# Substitutions in a minibinder against a bacterial type IIS restriction enzyme

The target is a bacterial type IIS restriction enzyme, or possibly one domain of it. The site comprises a long C-terminal helix, a neighboring helix and a stretch near the N-terminus. The binder is a 69-residue miniprotein with four strands and one helix.

Target sequence: MLETDFSPCHTEPLGEVSKAESNKDISLTKLAQYDKNHNIEWKSFKCEKLFSVKSNPQLNKDSFSFSENAPYPYFTRTCLNNGIAGYVEYLDEEHKIKGESIAVGMLGMQFFYMQKDFYAGQFTKTLYPKFSGLNTTIAQFFIAWLNKNQRIFQGVLVRDFEKTFNETEILLPVLDSHNIDFDFIESFIKAIQKECIKSVVLWQEREREAYKKVVKQ

Starting binder: MEKEEILVQLNFDNLIIKFIKRGDKYYARVEYNGKTREKLLGKYKRISEEKLDKMIGAIFVFIIEFLKD

The two are predicted to dock like this:
């Protein structure tokens, strides 16, 4: 189990640089093979081909009933806690925002995947996919790229966000010149997550075993 | 100076990704159609789940940036 700090803030710089005695067996390479019987091609797409940008119907949080068991996330323009300030009870259909979408606050310009229908605060927008099958894994693909490039969106006036977003290009794997390979995207992200997590866990386990041998001497 | 440990190699046809550790430093090395680039992802003596998630996101962004090049 990985050592975790559930607080996103601070950390003392910890531990000493410790180099376990090196062992050639620790450099084990895991090969994961994902063959498609052809080379993977990558093409640029404008974000307007992928998402519709809509301003959210927005209310102040005082308009909502918050509780721990409430079913709807309340999205705000901040970047804390994945943009979710809490959970709220059903209010009405007019202000409810369809999930399976990407939310962004006009303050932080960070993008978050909203799996469930939700409500939102002031100065937020939602990106609705123009393709079917958006899910948490595929959304991570877009969100990682969009958040890394948030400087582009932070550099324009809020009123210019939609135009700037629509013109922004992202490189995507394709089945052919016009068809995005969403199955590859999903497999690609899952493989990277799975193998990187597993390799760190395995490495830490081997370090622990090597320490045990030194102590027994 | 430090020994390199290739923790995992991921092969996606013509795209090859190596996740690499040198001491407390973690790297991604990406090869696509014969071109290769490496990027430092971070330095961690002990990796929390949060830091690992951040590093995985950085791998992904690096790959896209490399391919865009």
């Amino acid at each position: 189990m990985l050592e975790t700090d559930f607080s996103p803030c601070h950390t003392e710089p910890l531990g000493e640089v410790s180099k376990a005695e090196s062992n050639k067996d620790i450099s084990l390479t895991k090969l994961a093979q994902y063959d498609k019987n052809h080379n993977i091609e990558w093409k640029s797409f404008k974000c307007e081909k992928l998402f519709s940008v809509k301003s959210n119907p927005q209310l102040n949080k005082d308009s909502f009933s918050f509780s721990e068991n409430a079913p709807y996330p309340y999205f705000t323009r901040t970047c804390l806690n994945n943009g979710i300030a809490g959970y709220v009870e059903y209010l009405d259909e007019e202000h409810k925002i369809k999930g399976e979408s990407i939310a962004v606050g006009m303050l932080g310009m960070q993008f978050f995947y909203m799996q469930k229908d939700f409500y939102a605060g002031q100065f937020t927008k939602t990106l609705y996919p123009k393709f079917s099958g958006l899910n948490t894994t595929i959304a991570q693909f877009f969100i990682a790229w969009l958040n890394k490039n948030q400087r582009i969106f932070q550099g324009v006036l809020v009123r210019d966000f939609e135009k700037t977003f629509n013109e922004t290009e992202i490189l995507l794997p394709v089945l052919d010149s016009h068809n995005i390979d969403f199955d590859f995207i999903e497999s690609f992200i899952k493989a990277i997550q799975k193998e990187c997590i597993k390799s760190v866990v395995l490495w830490q386990e081997r370090e622990r075993e090597a320490y045990k041998k030194v102590v027994k001497q | 100076m430090e020994k390199e440990e290739i923790l995992v190699q991921l092969n996606f046809d013509n795209l090859i990704i190596k996740f690499i550790k040198r001491g407390d430093k973690y790297y991604a090395r990406v090869e696509y159609n014969g071109k290769t680039r490496e990027k430092l992802l971070g330095k961690y003596k002990r990796i929390s789940e949060e830091k690992l998630d951040k590093m995985i996101g950085a791998i992904f962004v690096f790959i896209i940036e490399f391919l865009k090049d």

All structures and changes in binding described here are computed predictions, not experimental observations. Each variant is compared with the working design, the best so far, and its substitutions are kept only if it is superior.

## 1. K3R/Q9N/D13E/K21R

This variant is inferior by the score to the starting design. The binder's first strand loses the backbone hydrogen bonds from position 9 to target Lys30 and Ala32, and Arg21 lacks the packing of Lys21 on target Trp203. Glu13 trades contact with target Asp35 and Lys36 for Asn37 and a backbone bond to His38, while position 3 stays unengaged. The pose shifts, and no single cause can be assigned.

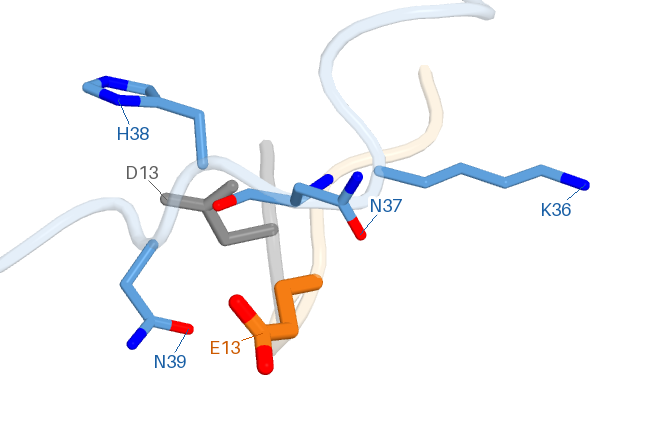
D13E near target Lys36, Asn37, His38 and Asn39, with the old binder overlaid on the new pose, the old side chain gray, the new one orange and target residues blue. These views use one predicted model apiece and draw its polar contacts as dashes; some don't hold up in repeat predictions, and the text doesn't count them.

## 2. V8A/L10M/Y26W/K68N

These substitutions are predicted to be advantageous, and the variant becomes the working design. On the binder's third strand, Trp26 packs against target Ser199 and Val200, where tyrosine only grazed Val200. Met10 keeps leucine's contacts with target Ala191, Ile192 and Glu195. Ala8 retains target Glu195 but releases Lys30, and Asn68 settles against target Leu171. The larger ring may cover the long helix better, although the pose shifts and no substitution is isolated.

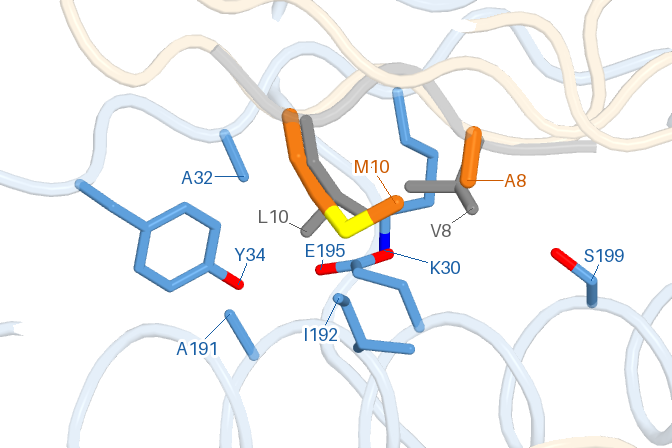
L10M and V8A with target Lys30, Ala191, Ile192 and Glu195.

## 3. N33D

N33D is superior by the score and is carried forward. Neither residue at this binder loop position makes steady contact with the target. Elsewhere, binder Arg46 gains contact with target Trp203 as Lys21 loses it, and binder Phe60 reaches target Phe141. Any benefit appears indirect, and the contacts do not establish its cause.

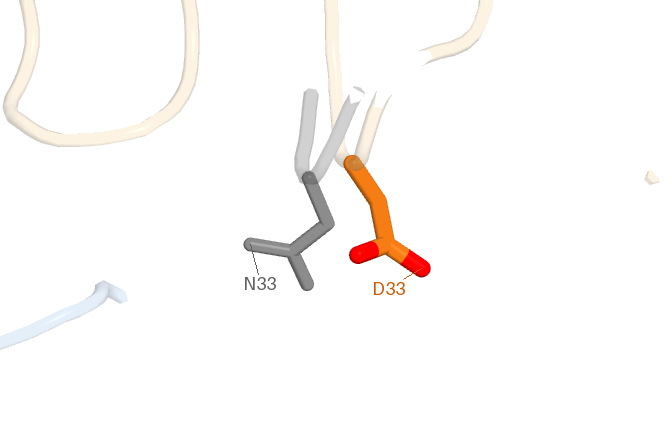
N33D, with no target residue close enough to draw.

## 4. A8E/R46G/I56M/F60W

The prediction for this combination is severely damaging. Binder Glu8 forms a salt bridge with target Lys194 but lies near the like charge of Glu195, and Gly46 largely gives up arginine's packing on target Trp203. On the binder helix, Met56 leaves target Cys196 for Ile189 and Ile192. Trp60 leaves those two isoleucines for target Trp42, Pro173, Phe184 and Phe188. Its extra bulk may contribute to the shifted pose.

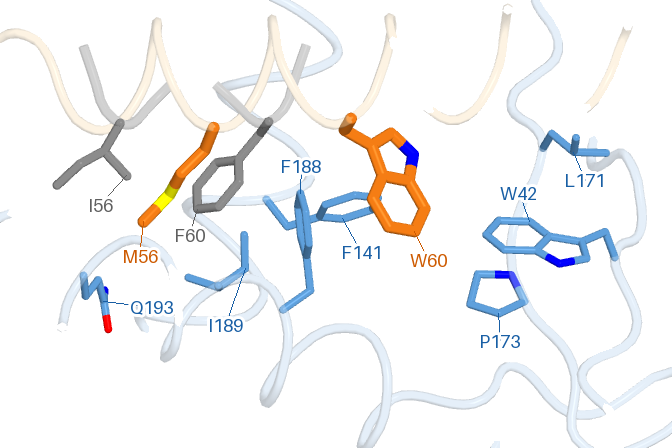
F60W and I56M among target Trp42, Phe141, Phe188, Ile189 and Gln193.

## 5. Q9M/N14H/I17L/F19Y

This variant is far inferior by the score. Binder His14 loses asparagine's packing on target Asn39 and its hydrogen bond to the Ile40 backbone. Leu17 loses isoleucine's contacts with target Phe188 and Ile192. Tyr19 keeps phenylalanine's partners, and Met9 reaches target Ile26 in a shifted pose. The loss of both a polar and a hydrophobic anchor plausibly outweighs that addition.

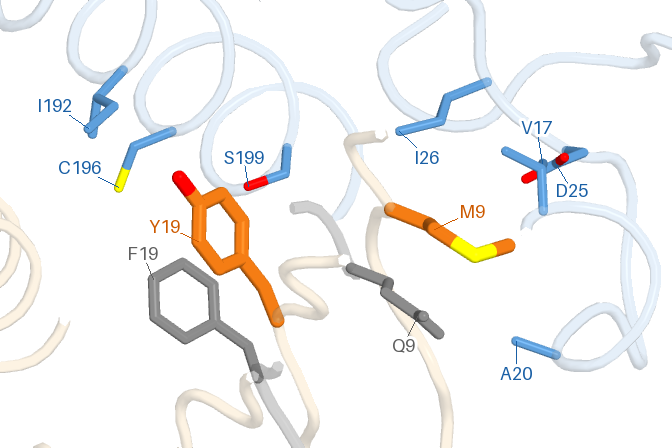
F19Y and Q9M with target Ile26, Ile192, Cys196 and Ser199.

## 6. F62M

F62M is predicted to be damaging. Position 62 of the binder helix has no steady target contact with either side chain, yet its neighbors suffer. Phe60 loses target Phe141, Val61 loses target Trp145, and Glu65 loses its salt bridge to target Lys148. The phenylalanine may help position the helix from within the binder.

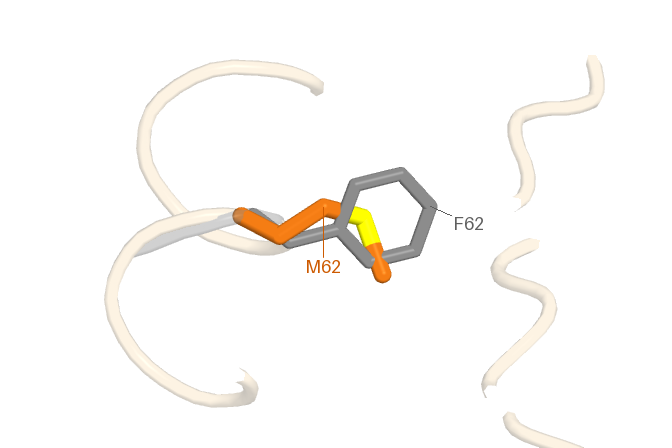
F62M, with no target residue within drawing range.

## 7. G42A

By the score, G42A is inferior. This position on the binder's fourth strand stays clear of the target, but the pose moves. Binder Ala8 and Phe19 leave target Glu195, while Lys21 and Trp26 gain target Trp203. Glycine may allow a backbone shape that alanine disfavors, though the contacts cannot confirm this.

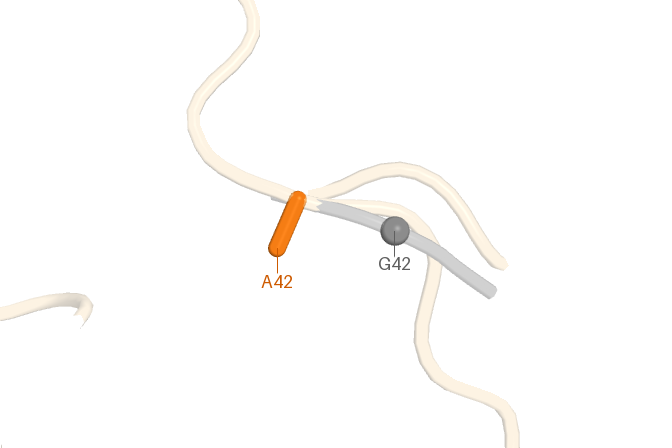
G42A, shown without target residues because none is close enough.

## 8. I47P

Proline at binder position 47 is predicted to be damaging. It packs on target Trp203, whereas isoleucine only brushed Val200. However, binder Phe19 loses target Glu195, Trp26 loses target Ser199, and Tyr32 loses its hydrogen bond to the target's Ile40 backbone. Proline's rigidity may reshape the loop at a cost to these other contacts.

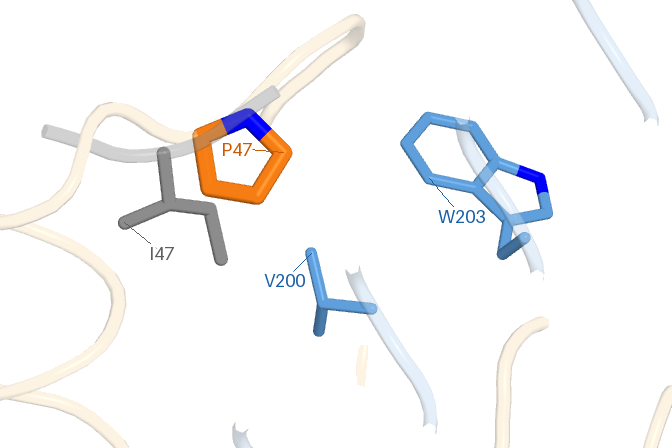
I47P beside target Val200 and Trp203.

## 9. Q9L/D13A/L52G/F60Y

A strongly damaging effect is predicted for this set. Binder Leu9 gains a backbone hydrogen bond with target Ala32. Ala13 removes a like-charge pairing with target Asp35, but also most of aspartate's packing along that stretch. Gly52 gives up leucine's light contact with the long target helix and may destabilize the binder's own helix. Tyr60 hydrogen-bonds to the target's Ile189 backbone and trades Phe141 for Ala144. The pose shifts, and the new hydrogen bonds apparently do not compensate.

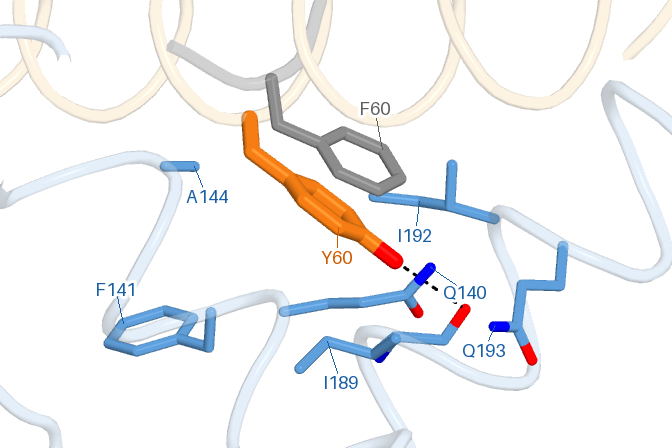
F60Y among target Gln140, Phe141, Ala144, Ile189 and Ile192.

## 10. K51Q

The K51Q variant is inferior by the score. Neither side chain at this binder helix position engages the target. Binder Ile47 and Ile59 gain contacts, but Phe60 and Val61 lose target Phe141 and Trp145, respectively. The contacts do not show how removing the charge has this effect.

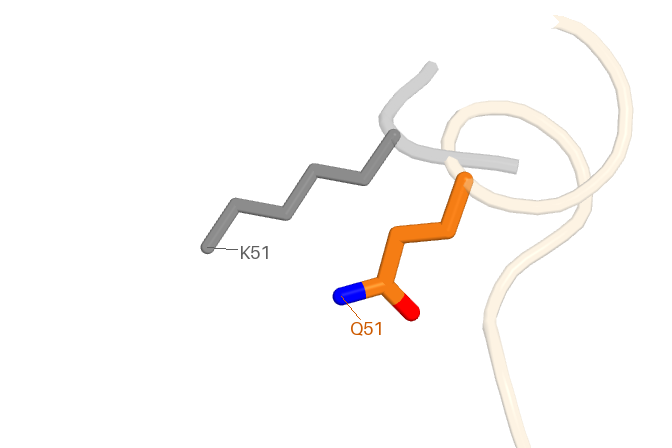
K51Q, with no target residue near enough to show.

## 11. L40F

L40F is predicted to be damaging, although this position on the binder's fourth strand has no steady target contact before or after. Binder Phe19 moves from target Glu195 to Ser199 and Val200, Ala8 also leaves Glu195, and Asp13 loses target His38. The larger side chain may disturb the binder's internal packing.

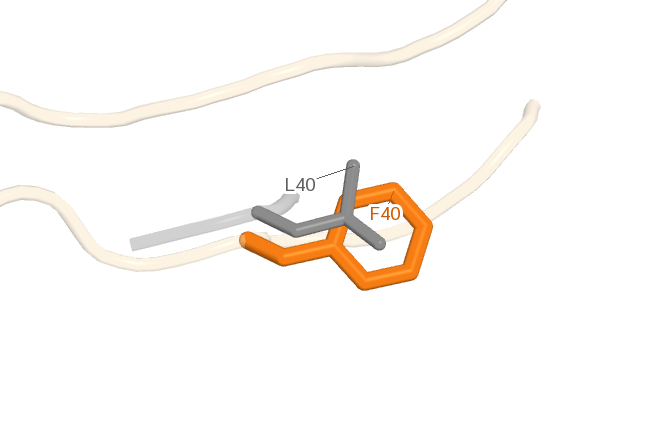
L40F, with no target residue in range.

## 12. Y44F/R46S/V61I/N68K

This combination is markedly inferior by the score. Without its hydroxyl, binder residue 44 loses the side-chain hydrogen bonds to the backbone of target Ser199 and Trp203, though its ring still packs on Trp203. Ser46 loses arginine's contact with the same tryptophan. Ile61 and Lys68 keep their predecessors' partners, so the loop is the likelier source of the loss.

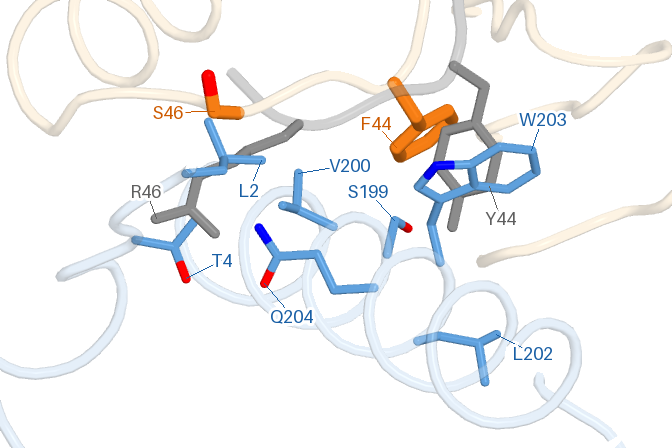
Y44F and R46S near target Ser199, Val200 and Trp203.

## 13. L7I

L7I alone is predicted to be highly damaging. Both isomers pack on target Ser199 from the binder's first strand. Elsewhere, binder Asp13, Trp26 and Glu65 lose target His38, Val200 and Trp145, respectively. Branching closer to the backbone may fit poorly here, but the local contacts do not explain so large an effect.

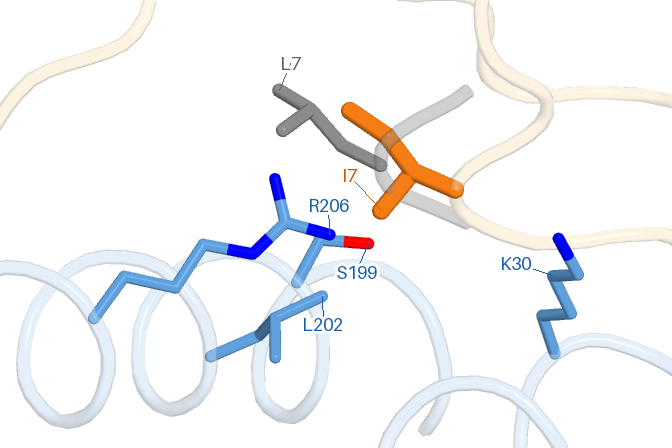
L7I with target Lys30, Ser199, Leu202 and Arg206.

## 14. M10L/Y44F/R46S/I56L

The score places this variant far below the working design. Binder Leu10 keeps methionine's partners, and Leu56 adds target Ile192 to those of isoleucine. In a shifted pose, Phe44 makes none of tyrosine's hydrogen bonds, and Ser46 again misses target Trp203. The recurrence points toward Y44F/R46S, although that pair is never tested alone.

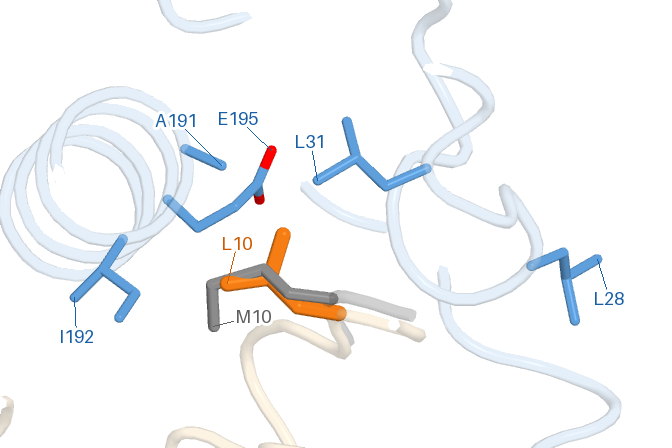
M10L with target Leu28, Leu31, Ala191, Ile192 and Glu195.

## 15. M55K

Lysine at binder position 55 is predicted to be very damaging. Methionine only grazes target Cys196, and lysine makes no steady contact. Binder Phe60 and Val61 lose target Phe141 and Trp145, and Tyr32 loses its bond to the target's Ile40 backbone. A charge may be poorly accommodated where the binder helix borders the hydrophobic interface.

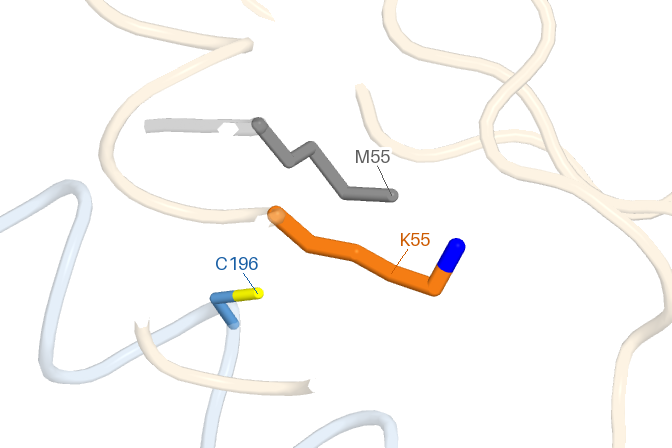
M55K beside target Cys196.

## 16. Y44F/L52R/V61I/N68K

These substitutions are inferior by the score. Binder Phe44 packs on target Ser199 and Trp203 but again lacks tyrosine's hydrogen bonds, and the pose shifts. Arg52 packs on target Ile197, which leucine only brushed, while Ile61 and Lys68 preserve existing contacts. The penalty is smaller than in variants 12 and 14. This is consistent with a contribution from the retained Arg46, though other substitutions also differ.

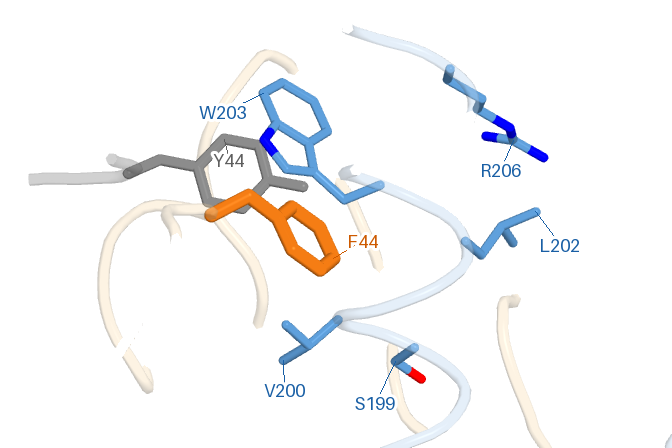
Y44F near target Ser199, Val200, Leu202 and Trp203.

## Final design and preferences of the target

The best design is variant 3, which carries V8A/L10M/Y26W/N33D/K68N. It is superior by the score to the start, and its interface is predicted with confidence.

Final binder: MEKEEILAQMNFDNLIIKFIKRGDKWYARVEYDGKTREKLLGKYKRISEEKLDKMIGAIFVFIIEFLND

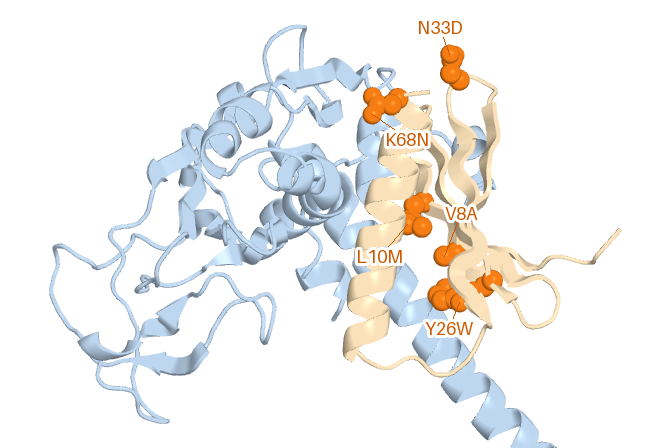
The final complex, with the target pale blue, the binder pale orange and side chains that differ from the start as orange spheres.

The predictions favor broad hydrophobic coverage of the long target helix, from Phe184 to Trp203, by binder Met10, Phe12, Ile17, Phe19, Trp26 and Ile56, with leucine preferred to isoleucine at position 7. On the binder helix, Phe60, Val61, Ile63, Ile64 and Leu67 supply nonpolar surface to a patch that includes target Trp42, Phe141, Trp145, Phe188 and Ile189.

Polar contacts frame this core. The favored design uses binder Tyr44 to hydrogen-bond to the target backbone at Ser199 and Trp203, with Arg46 packed against that tryptophan. Binder Asn11 pairs with the target's Ala32 backbone, and Asn14 and Tyr32 bond to its Ile40 backbone. Binder Glu5 and Glu65 form salt bridges with target Arg206 and Lys148.

The predictions disfavor lysine at binder position 55 and proline at 47. They also disfavor variants that remove the Tyr44 hydroxyl, shorten Arg46 or enlarge Phe60, although this evidence comes only from combined substitutions. Positions away from the target matter as well, with the model preferring binder Asp33, Leu40, Gly42, Lys51 and Phe62 to the alternatives tried.